Interviewer: What is the target, and where does the binder sit?

Designer: It is a glutaredoxin family protein from Gammaproteobacteria. The binder, a nanobody, is modelled against two strands, part of a helix and the adjoining loops. Every structure and binding effect here is a computational prediction, not a measurement.

Interviewer: The target sequence is: MNSPPSLCHVLVYVRKHCHLCEDMIADLRSWGGEFPFSLEICDVDATTETQRLYGEKVPVLLVDDEEICHYYLDPSALSAALARGVRGIS

The starting nanobody is: QVQLVESGGGVVQPGRSLRLSCAASGFTLSFNAMGWYRQAPGKQRELVASISSIDGSTNYADSVKGRFTISRDNSKNTMYLQMNSLKPEDTAVYYCAREKIIVTGGEPVFGYWGQGTQVTVSS

A model of the two together, with the target as the first chain:
């Protein structure tokens, strides 16, 4: 692994048997942008809290805990969020 | 909550078989690449077998090819390692692991581990 010390953490909430979720996962795994990121795929139904927050919106994409888009991947929004995360050294 | 619980380890004689299980909770196993690692005393943890998230393709360390089989049962959210023709060299703690996906990076990185189950192969 040759990544910089700090990677953006991208999280997607998904549900079983969800075609939109499968599409977003595939797009994320094949993402060809400038900045690498870690991807975590979470089951929205794993807790009552996540089901309440995101259950009607899956798939929901977050970058470093910020919701970026839902239903469909927004490539411009993801690119912008990744660029902010890399440059957002405090 | 994300958990991986291994079971099925034990003490067996050379040439025998064991089947390890990894029960997953808090995530859907088939969305993730999964792997079995082992660590013998004084050695680094090494990948034994892996199964990919999408097409279910498998990969094995050369030392176990033809003897070990990784599989999963998505209805039980459980992964297995069938270990046949066991040798003393297979003695180790075996760990179930879930990938940590690094996009545009390199090979899969496994970032979530169970507690491990001991396998001992001795006369």
């Amino acid at each position: 692994m040759n990544s910089p010390p700090s990677l953006c953490h991208v999280l997607v909430y998904v549900r079983k048997h969800c075609h939109l979720c499968e599409d977003m996962i595939a797009d994320l795994r094949s993402w060809g942008g400038e900045f690498p990121f870690s991807l975590e795929i979470c089951d929205v139904d794993a807790t009552t809290e996540t089901q309440r927050l995101y259950g009607e919106k899956v798939p929901v994409l977050l970058v470093d805990d910020e919701e970026i888009c839902h239903y469909y991947l927004d490539p411009s929004a993801l690119s912008a969020a990744l660029a902010r995360g890399v440059r957002g050294i405090s | 909550q994300v958990q991986l619980v291994e079971s099925g380890g034990g003490v067996v004689q050379p040439g025998r078989s064991l089947r390890l299980s990894c029960a997953a909770s808090g995530f859907t196993l088939s969305f993730n690449a999964m792997g079995w690692y082992r660590q013998a005393p004084g050695k680094q943890r090494e990948l034994v077998a892996s199964i990919s998230s999408i097409d279910g393709s498998t990969n094995y360390a050369d030392s176990v090819k033809g003897r070990f089989t990784i599989s999963r049962d998505n209805s039980k959210n459980t992964m297995y390692l069938q270990m046949n023709s066991l040798k003393p060299e297979d003695t180790a703690v075996y760990y179930c692991a879930r990938e940590k996906i690094i996009v545009t990076g390199g090979e899969p990185v496994f970032g979530y581990w169970g507690q491990g189950t001991q396998v001992t192969v001795s006369s």

How are the mutants compared?

Designer: Each is built on the best design so far, the incumbent, and ranked against it. Numbering runs sequentially along each chain and follows no antibody scheme.

Interviewer: Is predicted binding stronger or weaker with R98H and Y112H?

Designer: Much weaker. In the binder's CDR3 loop, Arg98 forms a salt bridge with target Glu40, while Tyr112 makes no lasting contact. The mutant has no reliable placement on the target, and with two mutations together, the loss cannot be pinned on that bridge.

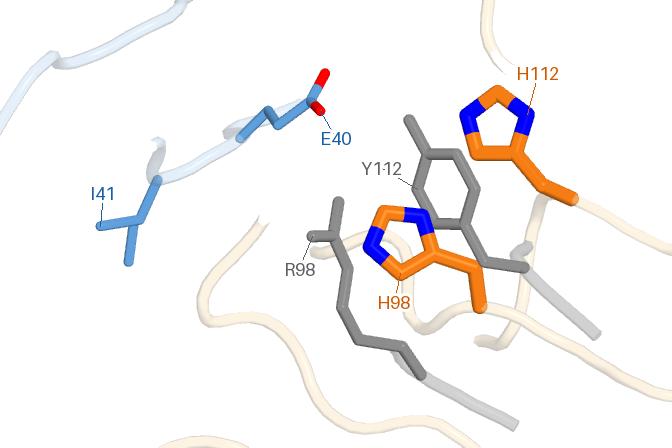
R98H and Y112H with target Glu40 and Ile41, showing old side chains in gray, new ones in orange and target residues in blue. These views use one predicted model apiece and draw its polar contacts as dashes; the text goes by what most predictions agree on, which may be fewer bonds.

Interviewer: Is E99H with Y112A a gain or a loss?

Designer: A predicted loss. Binder Glu99 pairs with the positively charged target Arg29. Histidine lacks the negative charge, which may explain the result, but the new contacts are uncertain and Y112A could contribute.

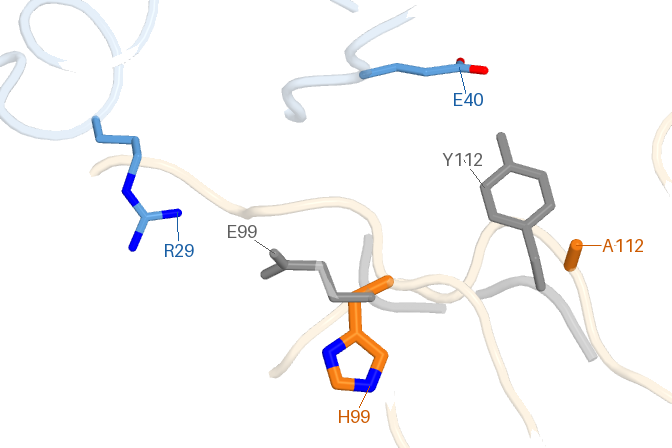
E99H and Y112A with target Arg29 and Glu40.

Interviewer: What do V103D and T104I do to affinity?

Designer: They lower predicted affinity sharply, leaving the binding geometry unclear. Binder Val103 rests against target Arg29, Trp31 and Phe37 and shares a backbone hydrogen bond with Phe37, while binder Thr104 only grazes the surface. Burying a charged aspartate beside those aromatic rings is probably costly, though neither mutation is isolated.

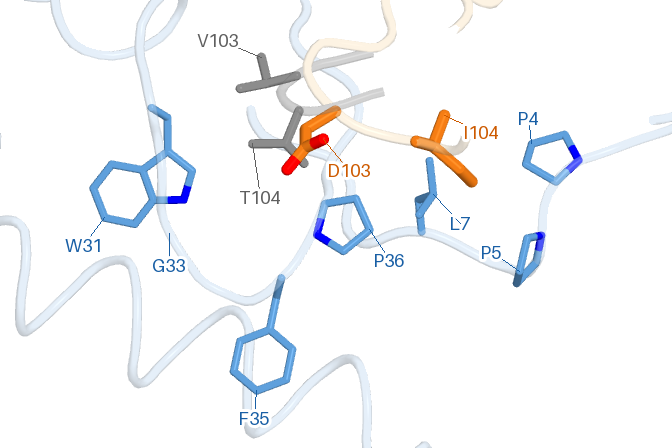
V103D and T104I with target Leu7, Trp31, Phe35 and Pro36.

Interviewer: Does F31M enhance affinity over the incumbent?

Designer: No, computed affinity is diminished. Binder Phe31, in CDR1, lies against target Val14 and Ile41, and its backbone hydrogen-bonds to target Arg29. Methionine's contacts are unresolved, but a flexible chain may cover this patch less well than a flat ring.

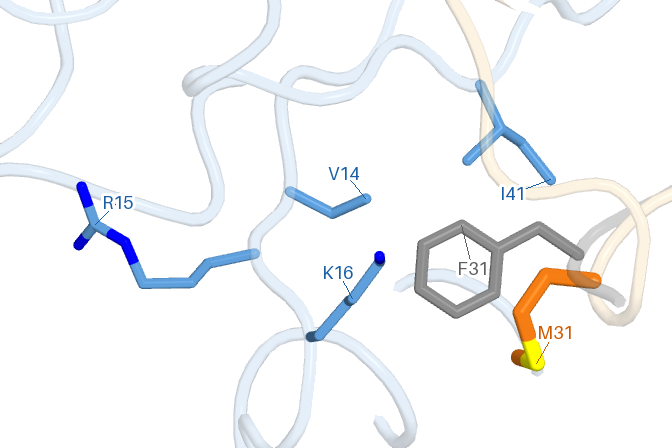
F31M laid onto the incumbent's pose, with target Val14, Lys16 and Ile41.

Interviewer: How does R98S rank against the incumbent?

Designer: About level in predicted binding, so it is not kept. Serine gives up the salt bridge to target Glu40 and gains no steady contact in return. The bridge therefore seems dispensable, and its removal alone is unlikely to explain the R98H and Y112H result.

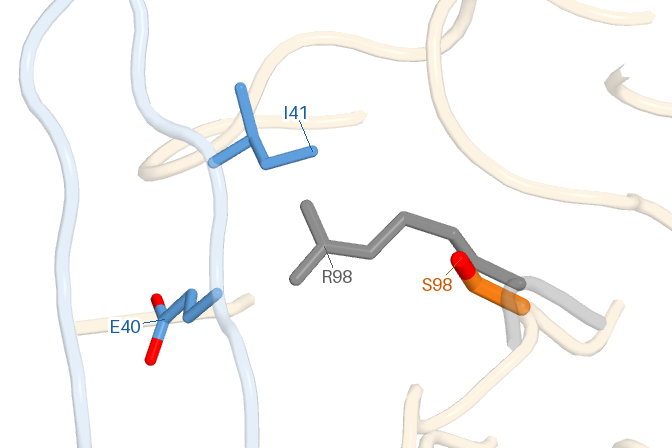
R98S with target Glu40 and Ile41.

Interviewer: Is I54L with K100S an upgrade or a downgrade?

Designer: A predicted downgrade. Binder Ile54, in CDR2, only brushes target Arg29, as binder Lys100 does target Ser38. The mutant cannot be placed with confidence, and such light contacts do not explain the loss.

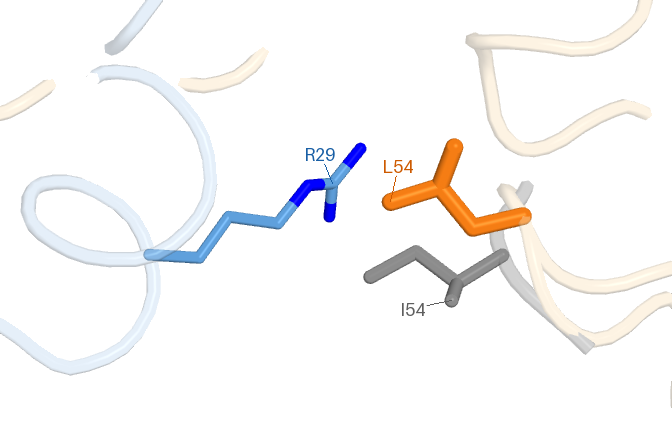
I54L laid onto the incumbent's pose, with target Arg29.

Interviewer: Pick the word for F31Q with T104Y: stronger or weaker?

Designer: Weaker by far in the prediction, with no dependable bound structure. Glutamine puts a polar amide where the binder's ring covers hydrophobic target Val14 and Ile41, and tyrosine adds bulk at a CDR3 position near target Pro36. Either could be responsible.

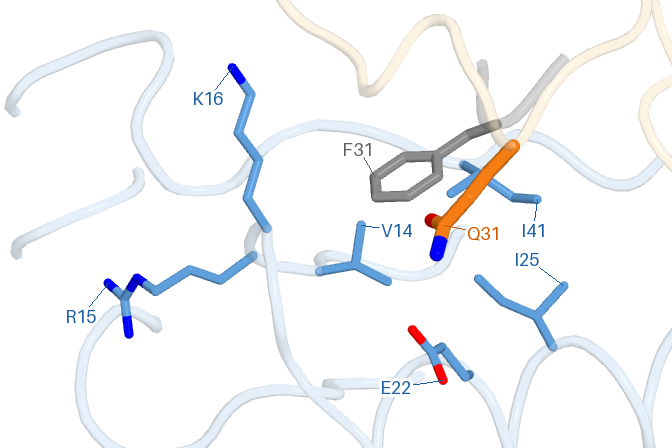
F31Q with target Val14, Lys16, Ile25 and Ile41.

Interviewer: Would you call E99Y with Y112F a gain or a loss?

Designer: A large computed loss. The new contacts are unknown, but tyrosine cannot replace the binder's salt bridge to target Arg29. Y112F merely removes a hydroxyl from a residue without steady contact, so I suspect E99Y, although the pair cannot establish that.

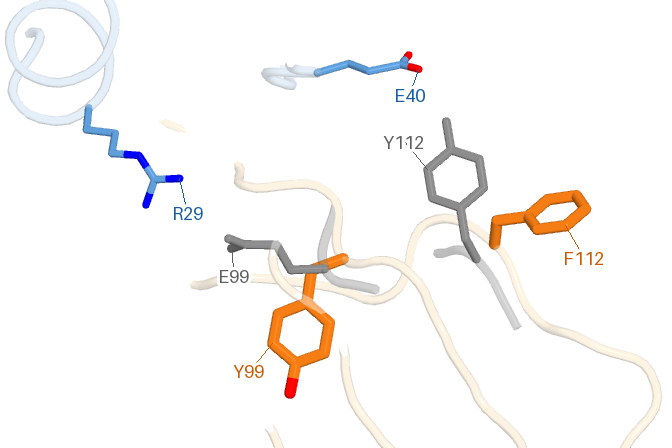
E99Y and Y112F with target Arg29 and Glu40.

Interviewer: What happens to affinity with I101L and Y112R?

Designer: It is predicted to fall steeply. Binder Ile101 nestles among target Arg29, Leu39 and Ile41, pairing its backbone with that of Leu39. Leucine branches farther from the backbone and may fit poorly, but the mutant's placement is doubtful, and Y112R also adds a charge.

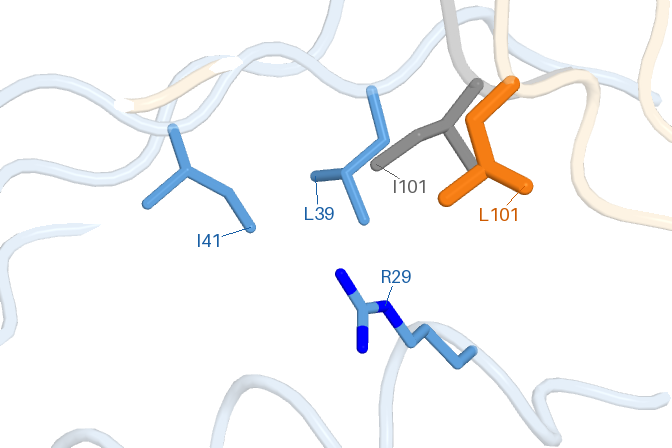
I101L with target Arg29, Leu39 and Ile41.

Interviewer: Is affinity enhanced when I101L comes with S52I instead?

Designer: No, modelled affinity is diminished, again without a clear bound arrangement. Binder Ser52, in CDR2, has no persistent target contact to lose. Both leucine mutants do worse, which suggests that isoleucine's shape matters, though neither tests I101L alone.

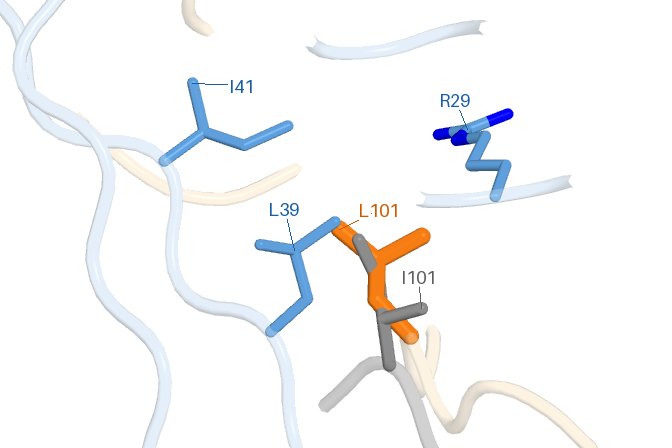
I101L with target Arg29, Leu39 and Ile41.

Interviewer: Where does T104G rank?

Designer: Far above the starting design in predicted binding, and it becomes the incumbent. Binder Thr104 skims target Trp31, Gly33, Phe35 and Pro36, whereas glycine skims only Pro36, so no added contact explains the gain. Glycine may relieve crowding or let CDR3 adopt a bend that larger residues resist.

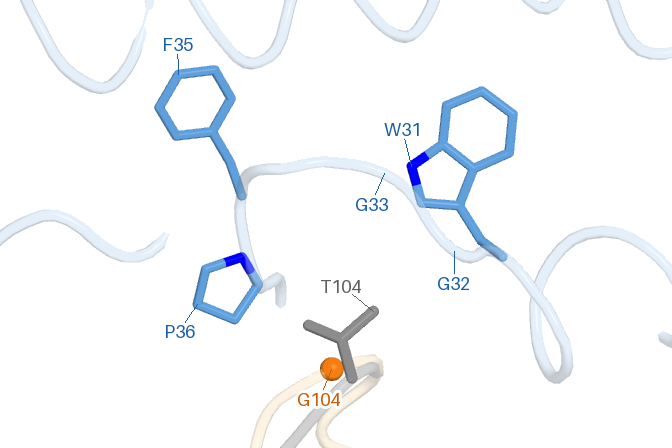
T104G with target Trp31, Gly33, Phe35 and Pro36.

Interviewer: Is I101F an upgrade or a downgrade?

Designer: A severe downgrade, as computed. In the incumbent, binder Ile101 sits against target Arg29 and Leu39 and keeps its backbone bond. The mutant has no trustworthy fit, but a phenyl ring is plausibly too large where the backbones come so close.

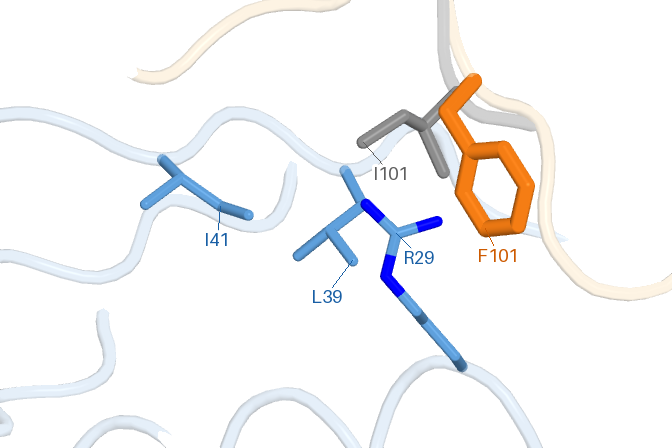
I101F with target Arg29, Leu39 and Ile41.

Interviewer: Is binding stronger or weaker with N32Y and V103G?

Designer: Stronger in the prediction, and both are carried forward. Binder Asn32 hardly reaches target Arg29, whereas Tyr32 hydrogen-bonds to target Glu40 and the backbone of Ile41. Binder Gly103 keeps the backbone bond to target Phe37 but loses valine's packing against Arg29, Trp31, Phe37 and Leu39. The new bonds may outweigh that loss, though the gain belongs to the pair.

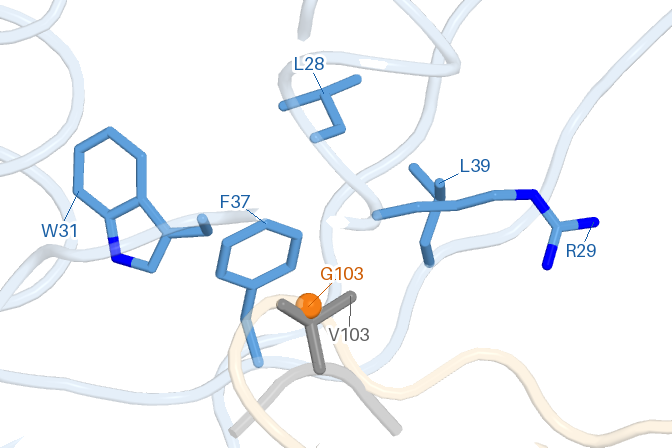
V103G with target Arg29, Trp31, Phe37 and Leu39.

Interviewer: Do F31W and G103V amount to a gain or a loss?

Designer: A predicted gain, giving a new incumbent. The binder's Trp31 covers target Val14, Lys16, Ile41 and Asp43, as phenylalanine does in the preceding design, and its backbone regains the hydrogen bond to target Arg29. Restored binder Val103 again meets target Arg29, Phe37 and the target's own Trp31. Either mutation, or both, may help.

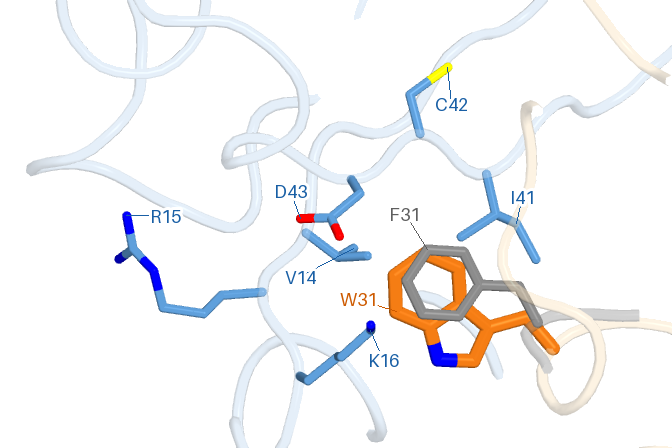
F31W with target Val14, Lys16, Ile41 and Asp43.

Interviewer: What does E99W do to affinity?

Designer: It greatly lowers the expected affinity. The salt bridge to target Arg29 disappears, tryptophan finds no stable contact, and binder Tyr32 loses its packing against target Ile41. This single mutation supports the inference that binder position 99 needs its negative charge.

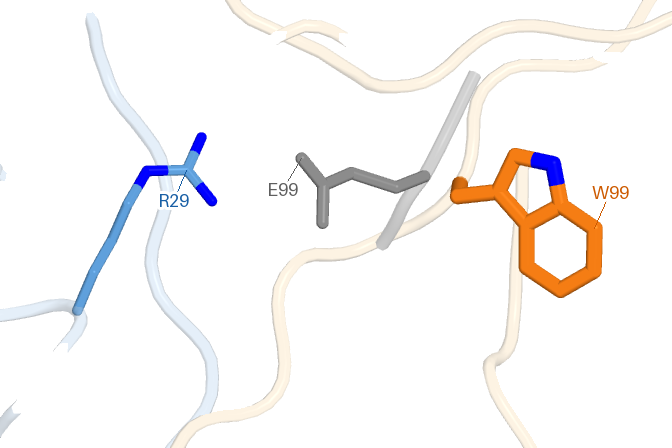
E99W with target Arg29.

Interviewer: Do W31E and A33I enhance affinity?

Designer: No, predicted affinity is much diminished. Binder Glu31 keeps the backbone bond to target Arg29 and contact with Ile41, but no longer covers Val14, Lys16 or Asp43. Binder Ile33 loses alanine's faint touch on target Arg29, and binder Tyr32 and Ile101 both stop packing against target Ile41. Removing the ring may loosen the whole patch, though the bulkier isoleucine could also disturb it.

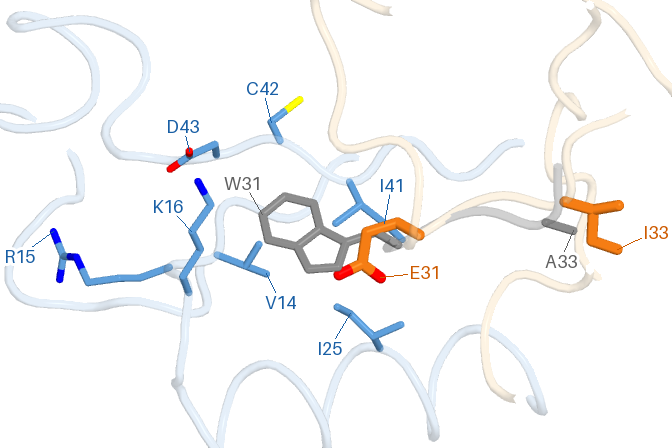
W31E and A33I with target Val14, Lys16, Ile41 and Asp43.

Interviewer: How does I101W with I102M rank?

Designer: Far below the incumbent in computed binding, and its position on the target is uncertain. Binder Ile101 fits against target Arg29, Leu39 and Ile41, and binder Ile102 against target Leu7 and Ser38. Tryptophan probably crowds the first site, as phenylalanine seems to, but methionine's share cannot be separated.

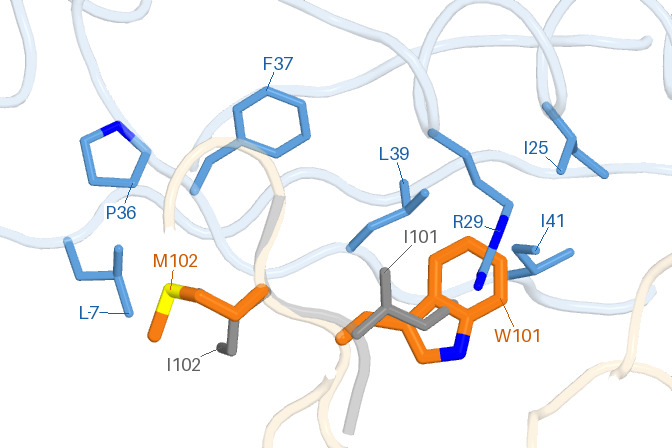
I101W and I102M with target Leu7, Arg29, Leu39 and Ile41.

Interviewer: Which design is best overall?

Designer: The one carrying F31W, N32Y and T104G, with Val103 as at the start. It is predicted to bind far better than the starting nanobody, and its interface is modelled with confidence.

Its sequence is: QVQLVESGGGVVQPGRSLRLSCAASGFTLSWYAMGWYRQAPGKQRELVASISSIDGSTNYADSVKGRFTISRDNSKNTMYLQMNSLKPEDTAVYYCAREKIIVGGGEPVFGYWGQGTQVTVSS

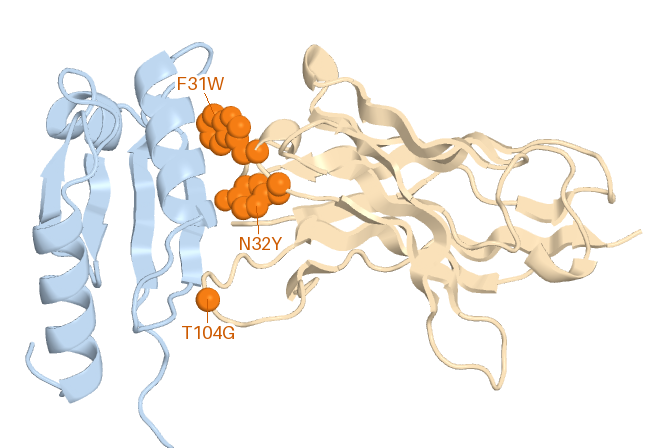
The final complex, with the target pale blue, the binder pale orange and side chains that differ from the start as orange spheres.

Interviewer: What does this target want from a binder?

Designer: The predictions favor a CDR3 whose backbone pairs with target Leu39 and Phe37 through binder Ile101 and Val103, with Ile102 adding hydrophobic contact and glycine following at 104. They favor an acidic binder Glu99 facing target Arg29, which also hydrogen-bonds to binder Ser53. In CDR1, they favor a large aromatic at 31 over target Val14 and Ile41, and tyrosine at 32 reaching target Glu40, though Trp31 and Tyr32 each enter the binder alongside another mutation. The salt bridge from binder Arg98 appears optional.

On the binder, they argue against reshaping or enlarging Ile101, removing the charge at 99 or giving up the ring at 31. More tentatively, since only double mutants bear on it, they also discourage a charge at 103 and bulk at 104.